The target is a HAD family hydrolase from Bacteria candidate phyla, possibly a single domain of it.

Target sequence: MIKSIVFDLNGVILDSSTHRMDEEMVDLLRYLSDTDFKLHLFSNTSKQAINILDAKYDFLKYFHNVILVEDTGLSKPSDASFENLLKVTGEAGEEMVYIDDGKDNLRQAERYGMIAIPFVDADRLRISLASLDI

Starting binder: GKDEDEEISDEDIEKVIEKFKKVIEEFKELIEEKKKKGKPPDEEVEELFNKAVEFLMEIKEKFGEDSDHEELEDLMERFIDILYDFLVKYLLN

Here is the predicted structure of the unmutated complex.
Amino acid sequence: MIKSIVFDLNGVILDSSTHRMDEEMVDLLRYLSDTDFKLHLFSNTSKQAINILDAKYDFLKYFHNVILVEDTGLSKPSDASFENLLKVTGEAGEEMVYIDDGKDNLRQAERYGMIAIPFVDADRLRISLASLDI
Amino acid sequence: GKDEDEEISDEDIEKVIEKFKKVIEEFKELIEEKKKKGKPPDEEVEELFNKAVEFLMEIKEKFGEDSDHEELEDLMERFIDILYDFLVKYLLN
Repeated sequence: MIKSIVFDLNGVILDSSTHRMDEEMVDLLRYLSDTDFKLHLFSNTSKQAINILDAKYDFLKYFHNVILVEDTGLSKPSDASFENLLKVTGEAGEEMVYIDDGKDNLRQAERYGMIAIPFVDADRLRISLASLDI
Repeated sequence: GKDEDEEISDEDIEKVIEKFKKVIEEFKELIEEKKKKGKPPDEEVEELFNKAVEFLMEIKEKFGEDSDHEELEDLMERFIDILYDFLVKYLLN
């Protein structure tokens, strides 16, 4: 039973080259935040970068947990980072959908039992989520 | 109609300004920490931070004068861009 959706930041919600949030992704986050699914942000991005972005976009409010590299001292796709994700959320990997554009991160998520969705764009993500009854 | 994506209240802008001030204060603390470790910013990096502070001051001034939300939005984006550049070039190294 899926209980939560885990999002990468860079290359999914944020265009790393422009530092702009994708409006369709922010809209999707707002929509999902009104469901019973918990949203988690899981990113190698620093706390300082997140705070800069949130100061303008006010997007962190949609997430139940924000898990950053600072918390673990080790970046994705390390075992320690994914173990910390499970520890902080108190959830099993089989209860999670994981969205990322990085192949190594996706492969690691699958190893922890998560349903990994390679990110292309918001429209395709919506189709993938709908196929999971989300 | 108005562009609903740009419909932001004065209260919302005031909250953004306050959050920007907190980010600047946190960065000042981090800069001092790096200086104590013998890693002061060079001239180019220091100018990025000074420019970010200048953008924040301009945002505050313009907000107090006329409430042109489109101009304020542009300044906010410039603040984010230059502060992010400073972060990557200096604080995260």

All structures and changes in binding described here are computed predictions, not measurements.

## Variant 1

Problem: The starting binder is the template, and its Ile80 rests against the target's Ile52 and Lys56. What does swapping isoleucine 80 to leucine do?

Solution: The swap is predicted to be very harmful, leaving no reliable pose. The two residues are equal in size, so branching shape probably matters here.

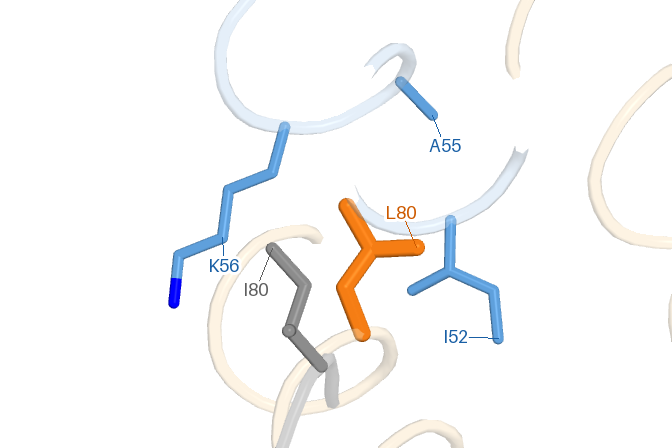
Isoleucine 80 to leucine, with the old side chain gray, the new one orange, and target Ile52, Ala55 and Lys56 blue. Each close-up shows one of several predicted models, with close polar atoms joined by dashes; the text follows the consensus of the predictions, so the two can differ.

## Variant 2

Problem: Binder Glu73 forms a salt bridge with target Lys56, Leu87 contacts target Gln48 and Ala49, and Leu92 grazes target Ser46. What follows from glutamate 73 to aspartate, leucine 87 to methionine and leucine 92 to histidine?

Solution: Together they are predicted to be harmless, but no gain, so the template stays. Asp73 and Met87 keep the old contacts, probably because charge and greasiness are preserved. His92 hydrogen-bonds to Ser46, binder Val16 and Phe20 reach Lys56, and binder Asp81 hydrogen-bonds to target His19.

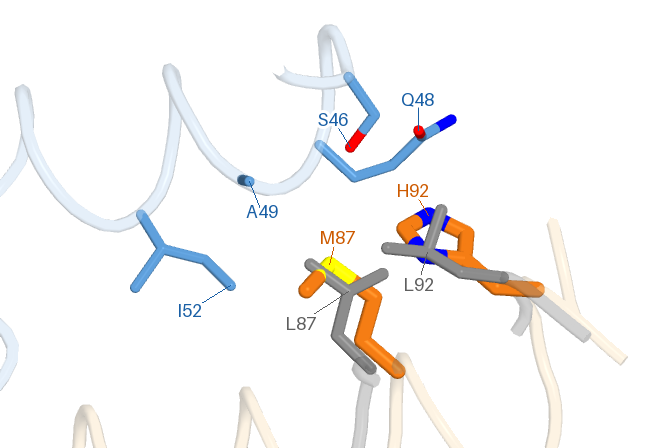
Leucine 87 to methionine and leucine 92 to histidine, with target Ser46, Gln48, Ala49 and Ile52.

## Variant 3

Problem: Binder Glu73 pairs with target Lys56. How does glutamate 73 to arginine fare?

Solution: Charge reversal is predicted to be severely harmful, and the binder's placement becomes uncertain. Arginine likely repels the lysine that glutamate attracted.

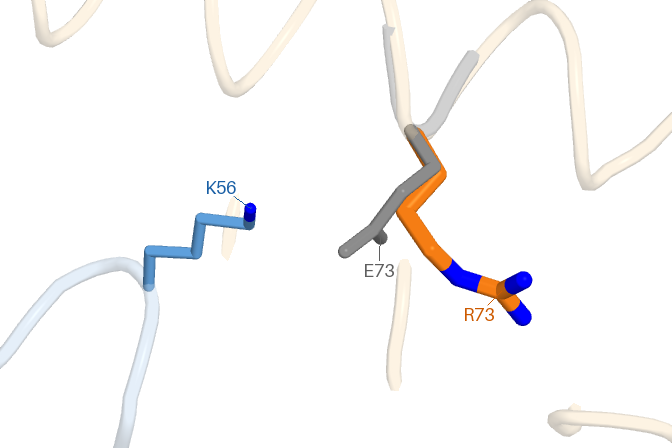
Glutamate 73 to arginine, overlaid on the template's pose, with target Lys56.

## Variant 4

Problem: Binder Ile80 lies against target Ile52 and Lys56. What about isoleucine 80 to tyrosine?

Solution: This is predicted to be harmful, though less so than leucine. No dependable pose emerges, and the ring may suit the space poorly.

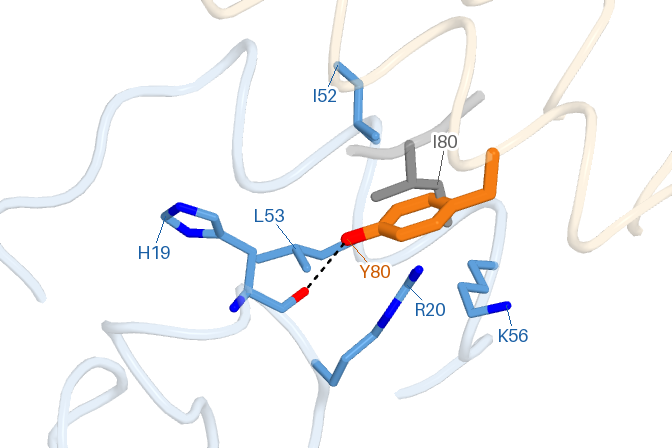
Isoleucine 80 to tyrosine, with target His19, Arg20, Ile52, Leu53 and Lys56.

## Variant 5

Problem: Binder Tyr84 contacts target His19, Ala49 and Leu53, while Leu92 brushes target Ser46. What comes of tyrosine 84 to leucine with leucine 92 to arginine?

Solution: The pair is predicted to be very harmful. With two swaps and no trustworthy pose, neither can be singled out.

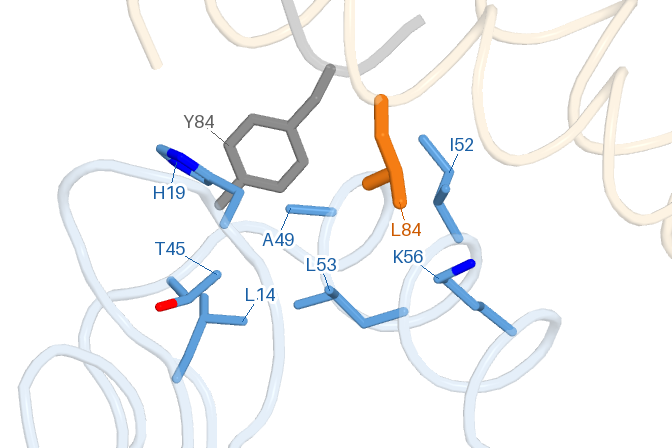
Tyrosine 84 to leucine, with target residues including His19, Ala49, Ile52 and Leu53.

## Variant 6

Problem: Binder Glu73 and Asp81 form salt bridges with target Lys56 and Arg20 respectively, and Leu92 skims target Ser46. What happens with glutamate 73 to glutamine, aspartate 81 to glutamate and leucine 92 to asparagine?

Solution: The set is predicted to be highly harmful, with no settled pose. Losing the charge at 73 or lengthening the acid at 81 could each contribute.

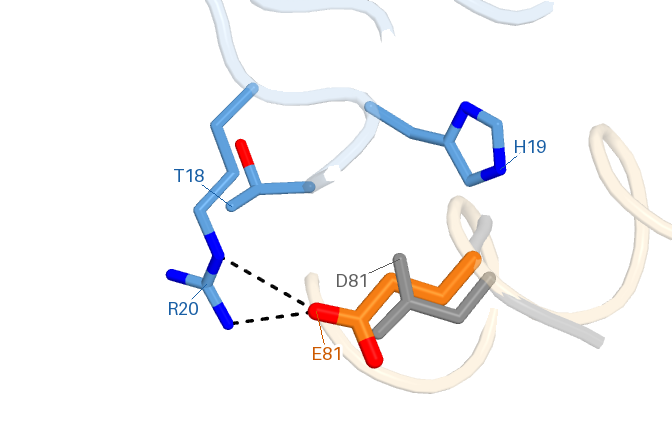
Aspartate 81 to glutamate, with target Thr18, His19 and Arg20.

## Variant 7

Problem: Binder Asp5 sits near the like-charged target Glu23, and Phe20 leans on target Ala55. What is the effect of aspartate 5 to glutamate plus phenylalanine 20 to leucine?

Solution: These swaps are predicted to be strongly harmful, and the pose is uncertain. Position 5 keeps its charge, so the lost ring is the likelier, though unproven, cause.

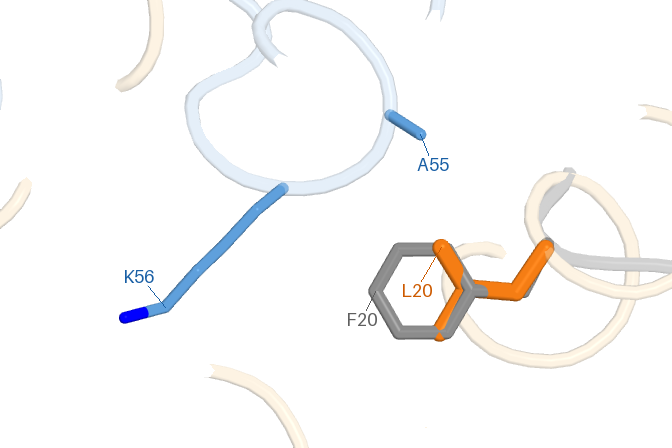
Phenylalanine 20 to leucine, overlaid on the template's pose, with target Ala55 and Lys56.

## Variant 8

Problem: Binder Glu77 lies along target Arg20 in a salt bridge, and Tyr84 touches target His19, Ala49 and Leu53. How do glutamate 77 to asparagine and tyrosine 84 to asparagine fare?

Solution: The combination is predicted to be very harmful, without a credible pose. It removes both a charge and a broad packing surface, and either might matter.

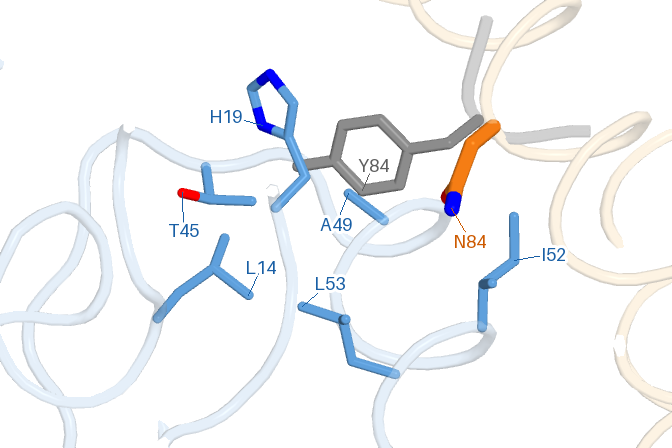
Tyrosine 84 to asparagine, with target residues including His19, Ala49, Ile52 and Leu53.

## Variant 9

Problem: Binder Asp81 pairs with target Arg20, and Leu87 sits against target Gln48 and Ala49. What results from aspartate 81 to glutamine with leucine 87 to glutamate?

Solution: The result is predicted to be severely harmful, and no clear pose remains. The lost salt bridge, a charge placed in a packing site, or both may be responsible.

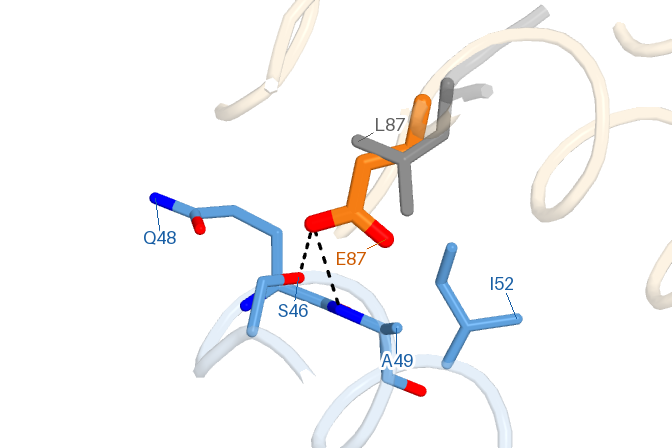
Leucine 87 to glutamate, with target Ser46, Gln48, Ala49 and Ile52.

## Variant 10

Problem: Binder Phe20 contacts target Ala55. What does phenylalanine 20 to valine do?

Solution: Even alone, it is predicted to be very harmful, leaving the pose in doubt. As variant 7 hinted, a smaller side chain probably cannot replace the ring against Ala55 or within the binder's own fold.

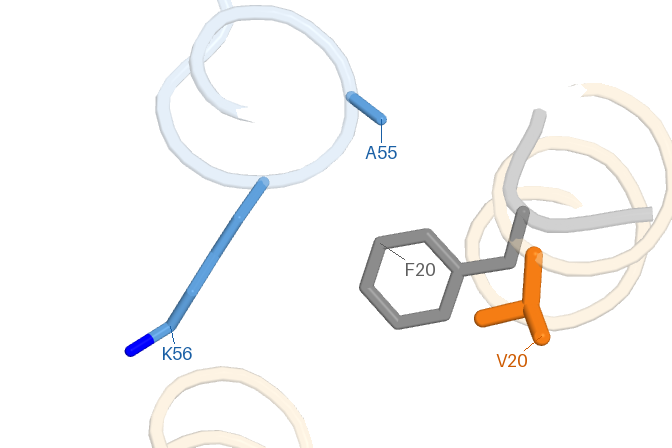
Phenylalanine 20 to valine, overlaid on the template's pose, with target Ala55 and Lys56.

## Variant 11

Problem: Binder Glu77 makes a salt bridge with target Arg20. What follows from glutamate 77 to glutamine?

Solution: The swap is predicted to be highly harmful, with no reliable placement. Glutamine has nearly the same shape, which suggests that the negative charge counts.

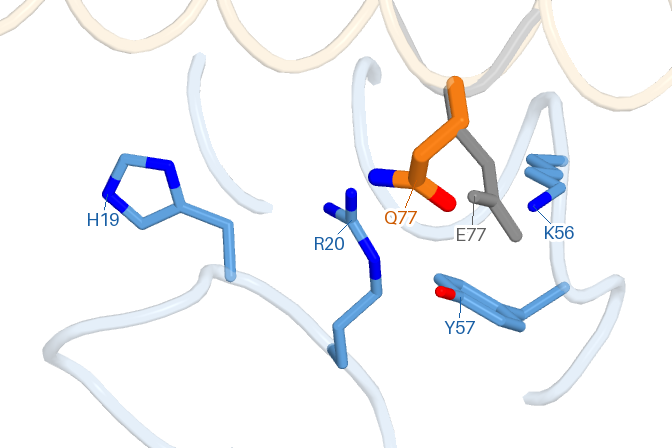
Glutamate 77 to glutamine, overlaid on the template's pose, with target His19, Arg20, Lys56 and Tyr57.

## Variant 12

Problem: Binder Glu77 also packs along target Arg20. How does glutamate 77 to leucine compare?

Solution: Leucine is predicted to be harmful, though less than glutamine, and the pose is again uncertain. Packing alone apparently cannot replace the charge.

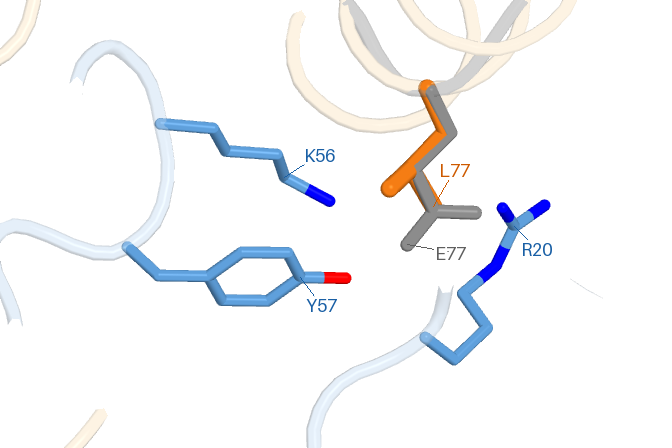
Glutamate 77 to leucine, overlaid on the template's pose, with target Arg20, Lys56 and Tyr57.

## Variant 13

Problem: Binder Ile80 touches target Ile52 and Lys56, while Ile82 has no steady target contact. What comes of isoleucine 80 to valine with isoleucine 82 to threonine?

Solution: The pair is predicted to be helpful and enters the template. Val80 keeps both contacts, and Thr82 still has no steady partner. Binder Phe20 now reaches Lys56, and Leu92 settles on target Ser46. Valine retains isoleucine's branch next to the backbone and may fit more snugly, but the credit cannot be divided.

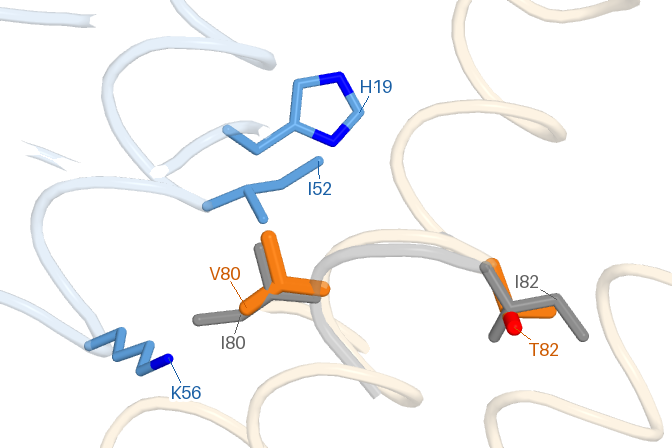
Isoleucine 80 to valine and isoleucine 82 to threonine, with target His19, Ile52 and Lys56.

## Variant 14

Problem: In the new template, Glu77 still lies along and pairs with target Arg20. What does glutamate 77 to aspartate do?

Solution: It is predicted to be helpful and is carried forward. Asp77 keeps its Arg20 contacts and adds a salt bridge to target Lys56. The shorter acid seems to hold its charge where both can use it.

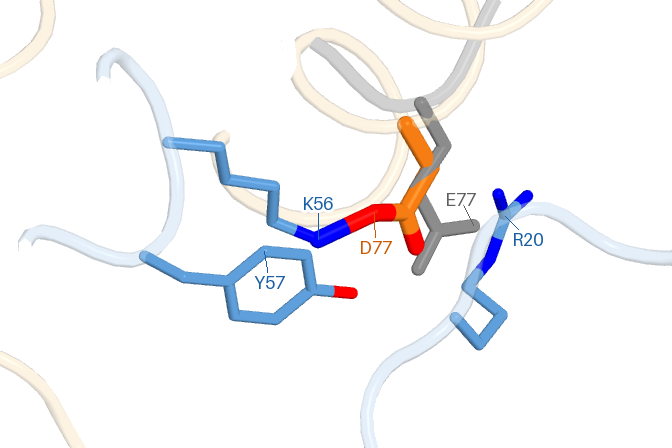
Glutamate 77 to aspartate, with target Arg20, Lys56 and Tyr57.

## Variant 15

Problem: Binder Lys19 now forms salt bridges with target Asp54 and Asp58 and touches Ala55. Binder Glu65, in a loop, has no steady target contact, and Tyr84 meets target His19 and Ala49. What follows from lysine 19 to arginine, glutamate 65 to glutamine and tyrosine 84 to leucine?

Solution: The trio is predicted to be helpful and joins the template. Arg19 gives up the salt bridges, hydrogen-bonds to the backbone of Ala55, and lies against Ala55 and Asp58. Leu84 keeps its contacts and adds target Ile52, while Gln65 gains none. Better packing may contribute, though no swap is isolated. Variant 5's loss may therefore reflect Arg92 or the earlier template.

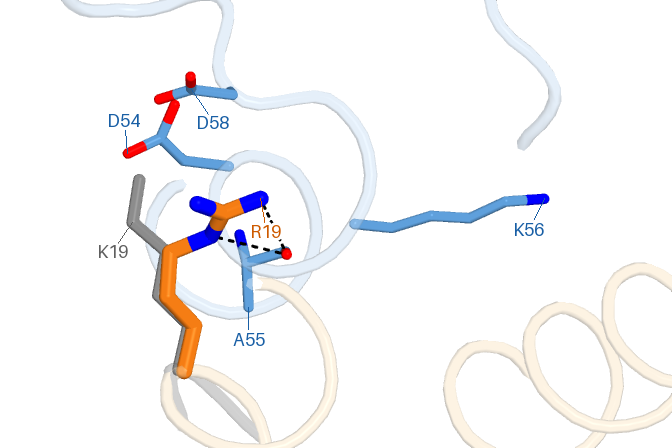
Lysine 19 to arginine, with target Asp54, Ala55, Lys56 and Asp58.

## Variant 16

Problem: Binder His69 makes no steady contact with the target. What is the effect of histidine 69 to asparagine?

Solution: This swap is predicted to be very harmful, leaving no dependable pose. The contacts do not explain why.

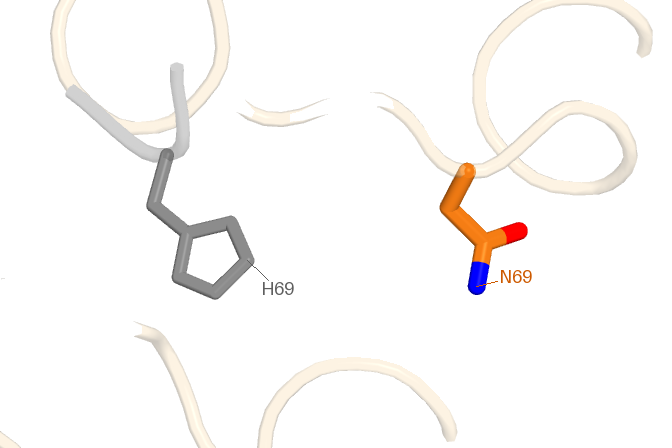
Histidine 69 to asparagine, overlaid on the template's pose, with no target residue near enough to draw.

## Variant 17

Problem: Binder Arg19 hydrogen-bonds to target Ala55 and rests on it and Asp58. Binder Leu30 grazes target Gln48, and Val80 contacts target Ile52 and Lys56. How do arginine 19 to tyrosine, leucine 30 to phenylalanine and valine 80 to alanine fare?

Solution: Together they are predicted to be severely harmful, with no convincing pose. Losing Arg19's hydrogen bond, crowding position 30 or underfilling position 80 could each play a part.

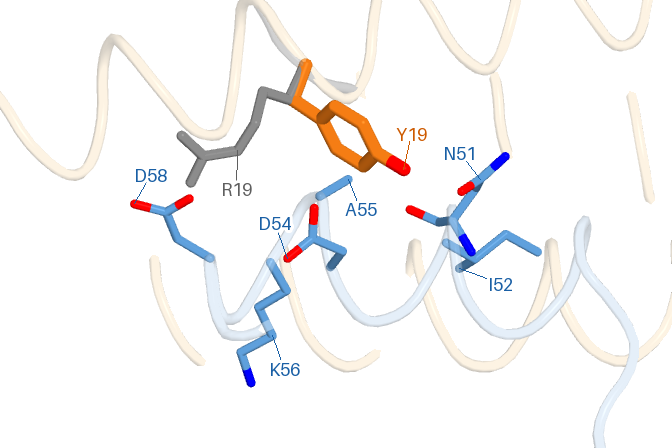
Arginine 19 to tyrosine, overlaid on the template's pose, with target residues including Asp54, Ala55 and Asp58.

## What the target wants

Variant 15 is the best design, with a confidently modelled interface and far better predicted binding than the start. It carries Arg19, Gln65, Asp77, Val80, Thr82 and Leu84.

Final binder: GKDEDEEISDEDIEKVIERFKKVIEEFKELIEEKKKKGKPPDEEVEELFNKAVEFLMEIKEKFGQDSDHEELEDLMDRFVDTLLDFLVKYLLN

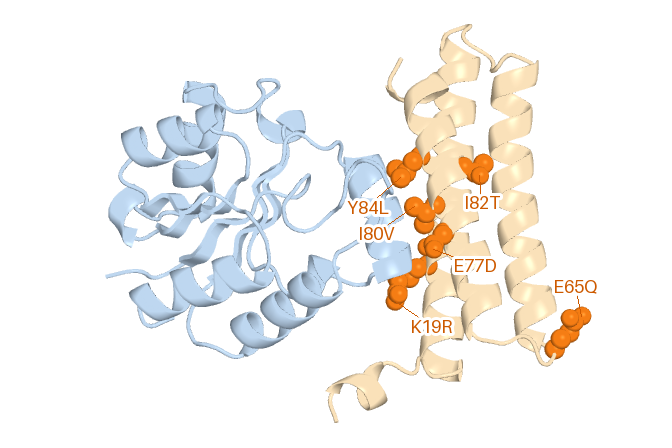
The final complex, with the target pale blue, the binder pale orange and side chains that differ from the start as orange spheres.

The predictions favor nonpolar side chains along the target helix from Gln48 to Lys56. The binder's second helix supplies Phe20 against Ala55 and Lys56, and Phe27 against Gln48 and Ile52. Its fourth helix supplies Met76, Val80, Leu83, Leu84 and Leu87, with Leu92 on nearby Ser46. Position 80 appears to prefer a compact, beta-branched residue, and position 20 a large ring.

They also favor acids facing the target's positive residues: binder Glu73 at Lys56, Asp81 at Arg20 and His19, and Asp77 bridging Arg20 and Lys56. Binder Arg19 adds a backbone hydrogen bond at target Ala55.

The predictions argue against reversing the charge at binder position 73, neutralizing 77, shrinking 20, placing leucine or tyrosine at 80, or replacing His69 with asparagine.